# Shaping an antibody Fv against GraR

How can one antibody cover a surface that mixes greasy side chains with charges of both signs? At this site, exposed aromatic and aliphatic residues sit among glutamates, aspartates, lysines and an arginine. A binder has to bury the nonpolar patches without cutting nearby charges off from both water and a partner.

The target is the response regulator protein GraR from Malaciobacter molluscorum, possibly a single domain of it: MLEVNGLFLYLNQNIAEYKENTIELSKKEFQLLYSLLKSADKIVSRETLLEVLWSDVDFVDDNTLSVNMTRVRKRLEDLGISEVIETKRGQGYKIAVRW

The starting Fv has a heavy chain (HC) and a light chain (LC): VH: QVQLVQSGAEVKKPGSSVKVSCKASGGTFGTGALSWVRQAPGQGLEWMGWILSIFGRTNYAQKFQGRVIITADESSNTAYMELNSLKSEDTAVYYCAKRTYYYSEGDGKTTVQLADIWGQGTMVTVSS VL: DIVLTQTPLSLPVSLGDQASISCRSSQSLLSSNGDNYLHWYLQKPGQSPKLLIYKASNRISGVPDRFSGSGSGTDFTLKISRVEAEDLGVYFCSQFVYKGRMTFGAGTKLELK

Predicted complex (target, then binder):
């Protein structure tokens, strides 16, 4: 279990919780969000995030990361947390703790 | 800097199993992948699989599927590779390897740098 | 799986020679952002492999500028403009990050004539 400013991630359940609201995330969404929150307020490199997305059957490309990050943003909006994941062009992504 | 320190050399009989350890020192494995790669004497590098240690998610090369088990213990910062049903052809040096990405800033430009970290290798000899 | 084919497998040189090593990939390694996920390693005798070049052309910090990488898509080249004794060993191309599974070329042994 990882907690950052009242946002809880339950590792074995792929569940995120904020203020009595819970949502189930896909494995990829959860692992990306977990990686960002583990390094909250710091840039996580694009390459590290691509490694998190690796699959034995699919290509993982930069577009795959973009698509899944959009989904992560949507999931956070479903919890009432918006505009916290920043794209750092040429570097990666950062989650800014402002909820 | 993170360093990867592996367990010592082993001599095994055919049909047995080996479990090689890889300990992260000076840091943790983080959320990125840790790979296992082997090299038979005089031969090239052969990727065996990786683990995302925090998530326990693994991917194995097809050649080793069913014989290799890669695990990690986050509390001890140690990963393990177990290879079962050993054959003489499994005689090799076994490496763990981790890539770390970090930023370097200078002159108004930020660049991504890669620190590619390999353990010292573990010789496993399979002979009767 | 992606197959990486290196040529030559053995490259005898004299010190001061230019050396050139080729790696061909069975599939394109060019990503949608324009990066080529092909990397070069050197393994000196008795040592672990060490990364020299990442993403086709980017030298790792501390790697001399006599090493250069080029190419895109399926065809890649590593050049050494003037071979020194410390450059001897086995060079591997490799792909990772982009394709999920890591693969290596068979290696090119750079050795003295």

Numbering runs sequentially along each chain, not by an antibody scheme. All structures and binding effects here are computed, not measured, and may be mistaken. Each variant is built on the current lead, the best design so far, and compared with it.

## Around target W54 and the helix bearing Y34

What happens when LC F96A removes an aromatic ring from CDR-L3?

Prediction: the variant ranks about the same, and the starting design remains the current lead. LC F96 only grazes target W54, whereas the alanine packs against it. Elsewhere, LC K99 gains a hydrogen bond to the target D56 backbone, while the salt bridges from HC R99 to target E51 and LC D35 to target R46 disappear. The ring seems dispensable, or the gains and losses may cancel.

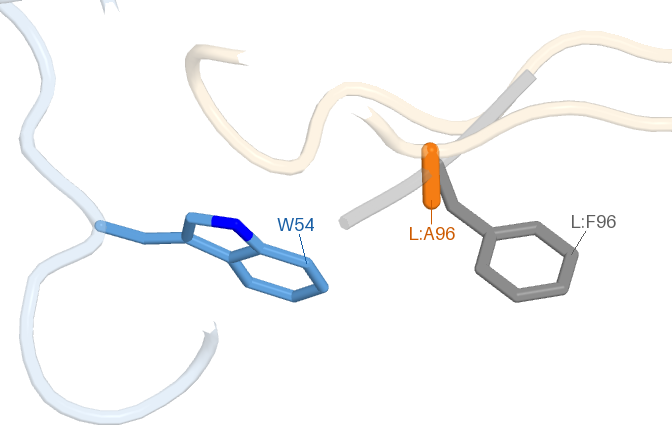
LC F96A beside target W54, with the old side chain gray, the new one orange and target residues blue. Throughout, dashed lines are the polar contacts of just the one model drawn; the text counts only contacts that most of the models share.

How does the design respond to HC R57N in CDR-H2 together with HC T110D in CDR-H3?

Prediction: the effect is positive, and both substitutions enter the current lead. HC R57 hydrogen-bonds to target Q31 and the backbone of target V52 and W54; the shorter, neutral asparagine keeps only the Q31 bond. HC T110 brushes target Q91, while the aspartate has no lasting contact. LC S32 also loses a backbone hydrogen bond to target D61. These losses do not explain the gain, and neither substitution can be credited alone.

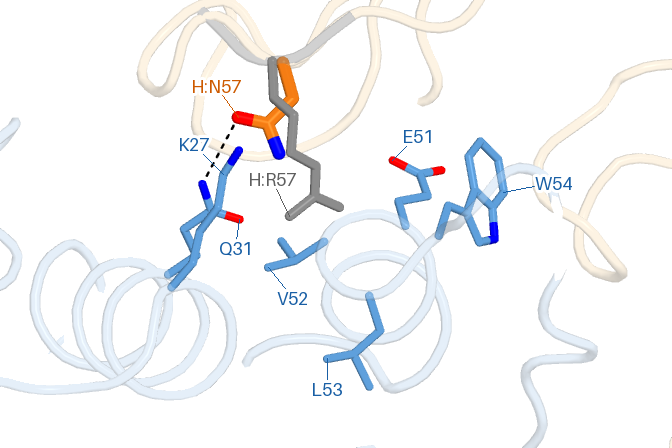
HC R57N with target residues including Q31, V52 and W54.

What follows from HC F55V, which swaps a ring for a small branched side chain in CDR-H2?

Prediction: the effect is strongly negative, so the current lead stands. HC F55 lies against target L11, Q31 and Y34, and with valine there the complex cannot be modelled with confidence. Valine is hydrophobic too, but it probably lacks the reach and broad face needed to span this patch.

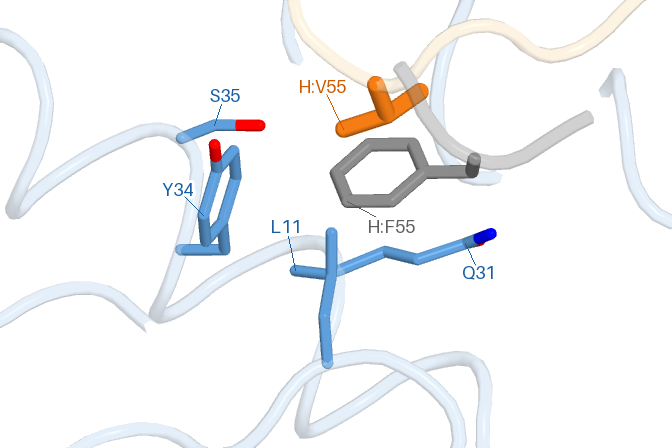
HC F55V with target L11, Q31, Y34 and S35.

And what of HC I54V, one position earlier in the same loop?

Prediction: this variant ranks better and becomes the current lead. Isoleucine and valine both pack against target L11 and Y34, so dropping one carbon preserves the nonpolar contact. Across the interface, LC N33 gains a hydrogen bond to target D62. The smaller side chain may let the Fv settle more comfortably, though the local contacts show no clear cause.

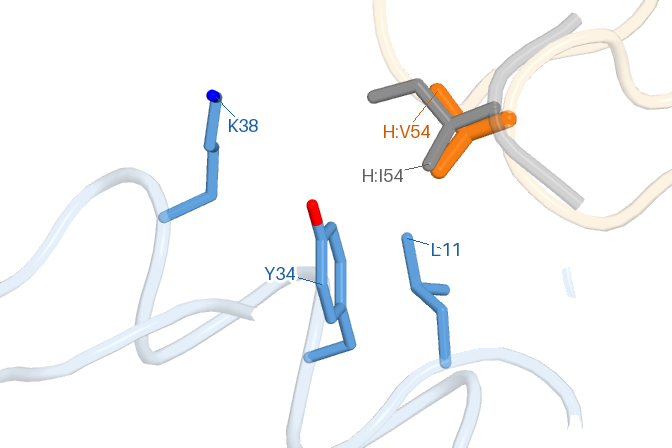
HC I54V with target L11, Y34 and K38.

## The light-chain loops and CDR-H1

What does a proline do in CDR-L3, as LC K99P?

Prediction: the effect is positive, and the proline is carried forward. LC K99 rests against target D58 and shares a backbone hydrogen bond with it. The proline instead packs on target L50 and W54, and the binding pose shifts. HC N59 now meets target W54, and HC Y101 and Y103 engage target S45, while HC N57 lets go of target Q31 and LC N33 of target D62.

Proline has no backbone NH to donate, but it offers a compact nonpolar ring and restricts the loop. Those properties plausibly suit the hydrophobic patch, although the gain may come from the whole rearrangement.

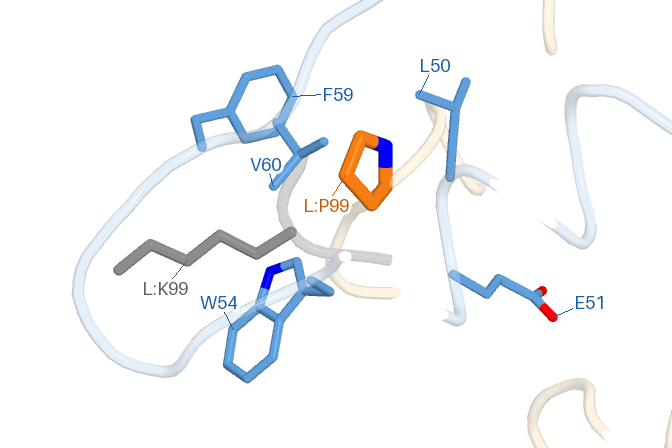
LC K99P with target residues including L50 and W54, the old binder overlaid on the new pose.

How does the shorter polar side chain of LC N33S fare in CDR-L1?

Prediction: it ranks worse and is set aside. LC N33 packs against target R46, whereas the serine touches and hydrogen-bonds to target D62. Meanwhile, LC S32 loses its own bond to D62, LC Y98 moves from target L50 to F59, and HC Y101 loses its backbone bond to target S45. The new hydrogen bond appears merely to replace a neighbour's, at the cost of other contacts.

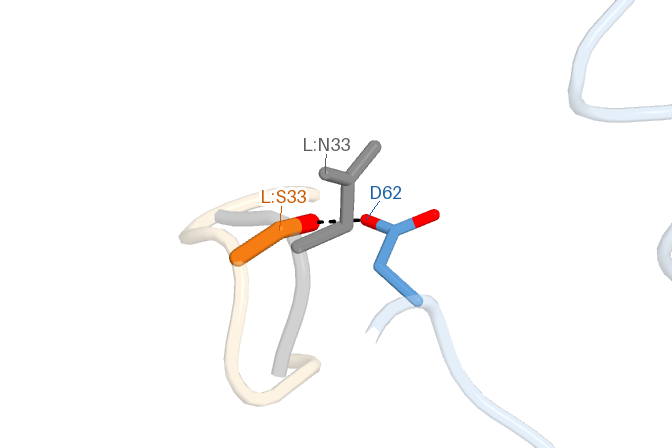
LC N33S beside target D62, the old binder overlaid on the new pose.

What comes of pairing HC T31D in CDR-H1 with HC V112T in CDR-H3?

Prediction: the combined effect is negative, and neither is kept. HC T31 packs on target Y34 and S35 and hydrogen-bonds to S35. Aspartate exchanges these for a salt bridge with target K38, while HC 112 makes no stable contact in either form. HC N57 regains target Q31, but HC V54 leaves target L11 and HC F55 leaves target V52. An exposed ion pair may be poor compensation for close packing, though the two substitutions cannot be separated.

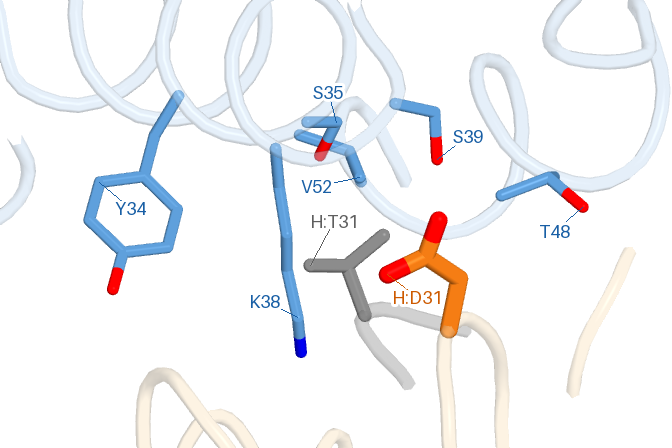
HC T31D with target residues including Y34, S35 and K38.

What happens when LC Y37N replaces a CDR-L1 tyrosine with a small amide?

Prediction: the effect is roughly neutral, and the current lead keeps its tyrosine. LC Y37 hydrogen-bonds to target R46 and E47 and packs on E47; asparagine holds none of these contacts. The contacts alone would suggest a penalty. Perhaps water serves these charged residues about as well as the tyrosine does.

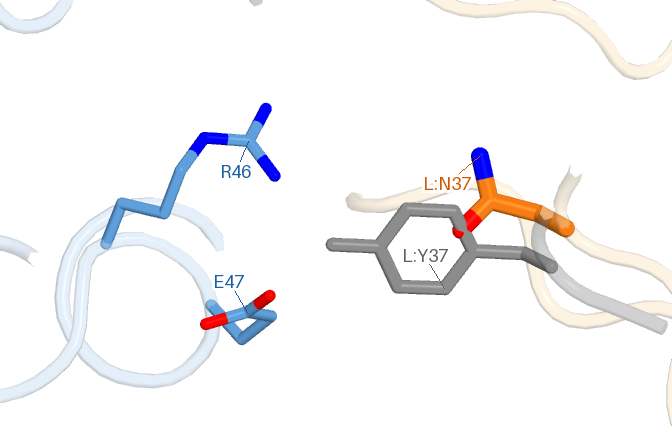
LC Y37N with target R46 and E47.

How does LC N33S behave when joined by LC Y98Q in CDR-L3?

Prediction: the pair ranks worse, leaving the current lead in place. The serine only skims target R46 and D62, where asparagine packs on R46. LC 98 trades the tyrosine's contact with target L50 for a glutamine contact with target W54, and LC Y37 loses its bond to R46. Since LC N33S is unfavorable alone, it may account for the decline here too.

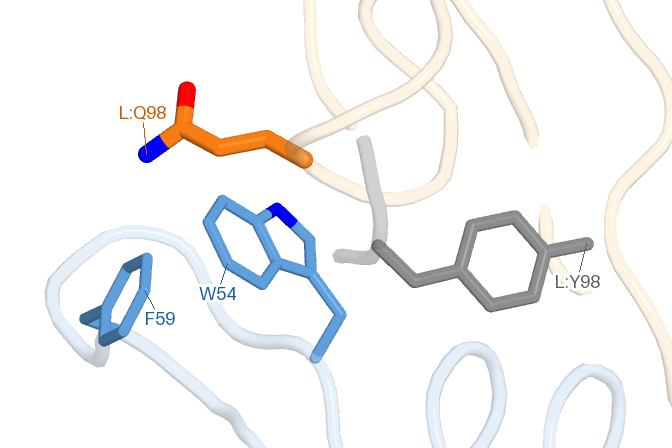
LC Y98Q with target W54 and F59, the old binder overlaid on the new pose.

What is the effect of histidine in place of lysine in CDR-L2, LC K55H?

Prediction: the variant ranks far worse and is dropped. The salt bridge from LC K55 to target E47 becomes a hydrogen bond. Histidine is shorter and mostly uncharged near neutral pH, so it probably compensates the carboxylate poorly. HC Y103 also loses target S45 and Q91, and HC Y101 keeps only packing in place of its backbone bond to S45. New contacts, including a salt bridge from LC D35 to target R46, do not make up the difference.

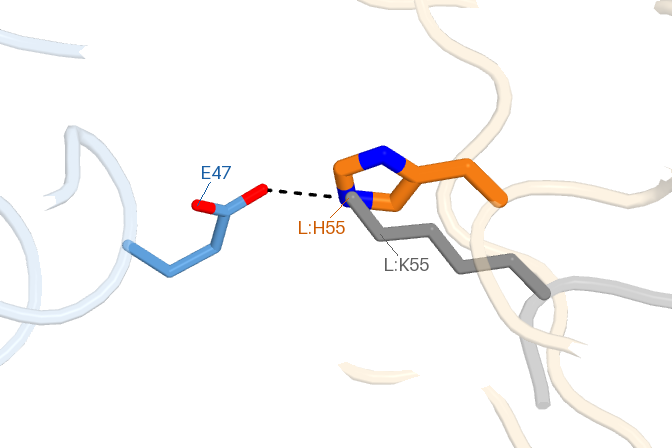
LC K55H beside target E47.

What does LC Y98Q do by itself?

Prediction: the ranking barely moves, and the substitution is not adopted. The tyrosine packs on target L50, while the glutamine finds no consistent partner. That contact seems to matter little, perhaps because LC P99 also covers L50. The result points further toward LC N33S as the liability in the earlier pair.

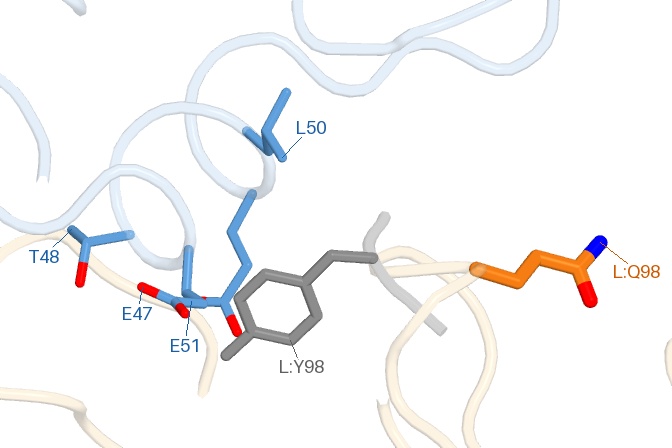
LC Y98Q with target E47, T48, L50 and E51.

## CDR-H3 and the flanking loops

What follows when HC E105Q removes a charge from CDR-H3 while keeping nearly the same shape?

Prediction: the effect is negative, so the glutamate stays. HC E105 forms salt bridges with target K88 and K94, both on strands, and packs on K94. Glutamine makes no persistent contact. HC D110 picks up K94, but HC Y103 slips from target S45 and Q91 toward K42, and HC Y101 loses its backbone bond to S45. The negative charge probably helps hold this loop in position.

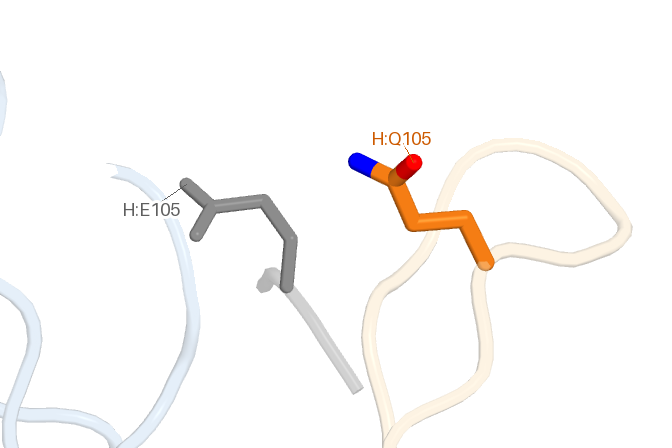
HC E105Q, the old binder overlaid on the new pose, with no target residue near enough to draw.

How do HC V54A in CDR-H2 and HC R99F in CDR-H3 fare together?

Prediction: this combination ranks worse and is not retained. Alanine scarcely reaches target L11 and Y34, against which valine packs. HC 99 only grazes target E51 as either arginine or phenylalanine. HC T31 gains contact with target K38, and HC E105 loses its salt bridge to target K94. Alanine may be too small, but removing a positive charge near E51 could also contribute.

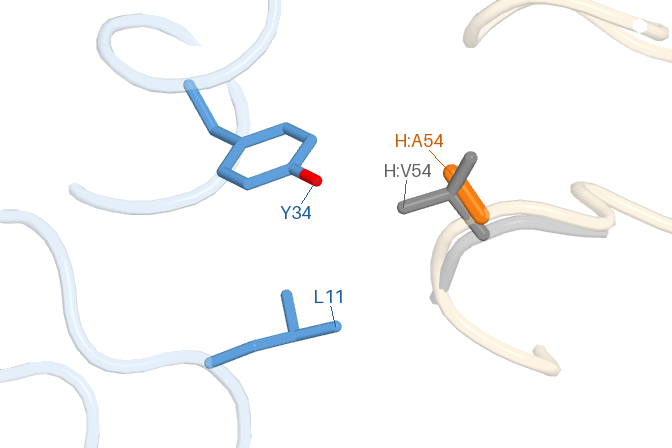
HC V54A with target L11 and Y34.

What does one added methyl group do in CDR-H3, as HC G106A?

Prediction: its effect is negative, and the current lead keeps glycine. Neither residue makes steady contact with the target. Yet the adjacent HC E105 loses its salt bridge to target K94, and LC N33 and Y37 lose their contacts with target R46. Glycine allows backbone angles that alanine disfavors, so the cost plausibly arises from loop shape.

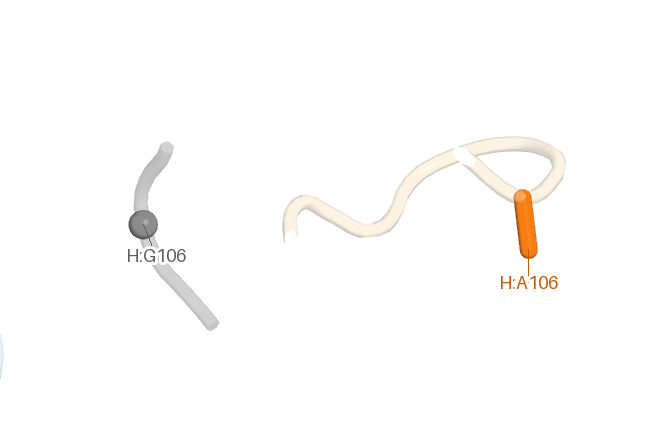
HC G106A, the old binder overlaid on the new pose, with no target residue close enough to show.

What happens with LC D35H, which replaces an acidic residue in CDR-L1?

Prediction: the variant ranks worse, and the aspartate remains. LC D35 sits close to the like-charged target E47, while histidine has no regular contact. Removing an apparent repulsion might be expected to help, so the contacts do not explain this result. The aspartate may support the loop or interact with target R46, as it does in the starting design.

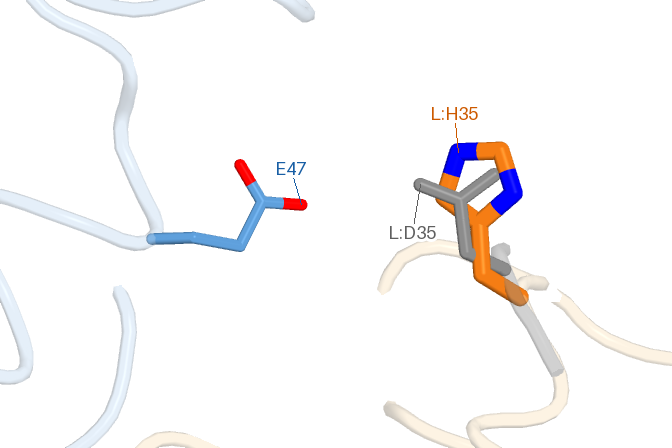
LC D35H beside target E47.

## What this target wants from a binder

The best design carries HC I54V, HC R57N, HC T110D and LC K99P. It ranks far better than the start in predicted binding, and its interface is modelled with confidence.

Its sequence is: VH: QVQLVQSGAEVKKPGSSVKVSCKASGGTFGTGALSWVRQAPGQGLEWMGWILSVFGNTNYAQKFQGRVIITADESSNTAYMELNSLKSEDTAVYYCAKRTYYYSEGDGKDTVQLADIWGQGTMVTVSS VL: DIVLTQTPLSLPVSLGDQASISCRSSQSLLSSNGDNYLHWYLQKPGQSPKLLIYKASNRISGVPDRFSGSGSGTDFTLKISRVEAEDLGVYFCSQFVYPGRMTFGAGTKLELK

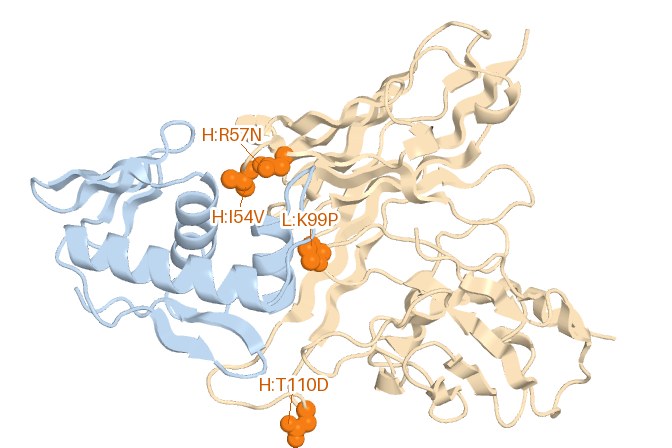
The whole final complex, with the target pale blue, the binder pale orange and side chains that differ from the start as orange spheres.

The predictions favor nonpolar side chains of the right size over the hydrophobic patches. Around target L11 and Y34, that means an aromatic ring at HC 55 and valine at HC 54, with the small, hydrogen-bonding HC T31 beside target S35. Target L50 and W54 suit proline at LC 99, with HC W50 also covering W54.

They also favor charged partners at particular positions: lysine at LC 55 for target E47, and glutamate at HC 105 for target K88 and K94. HC Y101 and Y103 line the region around target S45, and several variants that disturb them rank worse, although neither is substituted directly. Glycine at HC 106, asparagine at LC 33 and aspartate at LC 35 are preferred to the alternatives tried, while LC 37, 96 and 98 appear more tolerant.

The predictions argue against shrinking HC F55, neutralizing LC K55 or HC E105, and replacing HC G106 with alanine. They also caution against judging a substitution by a single new bond or a removed repulsion, since contacts elsewhere can change with it.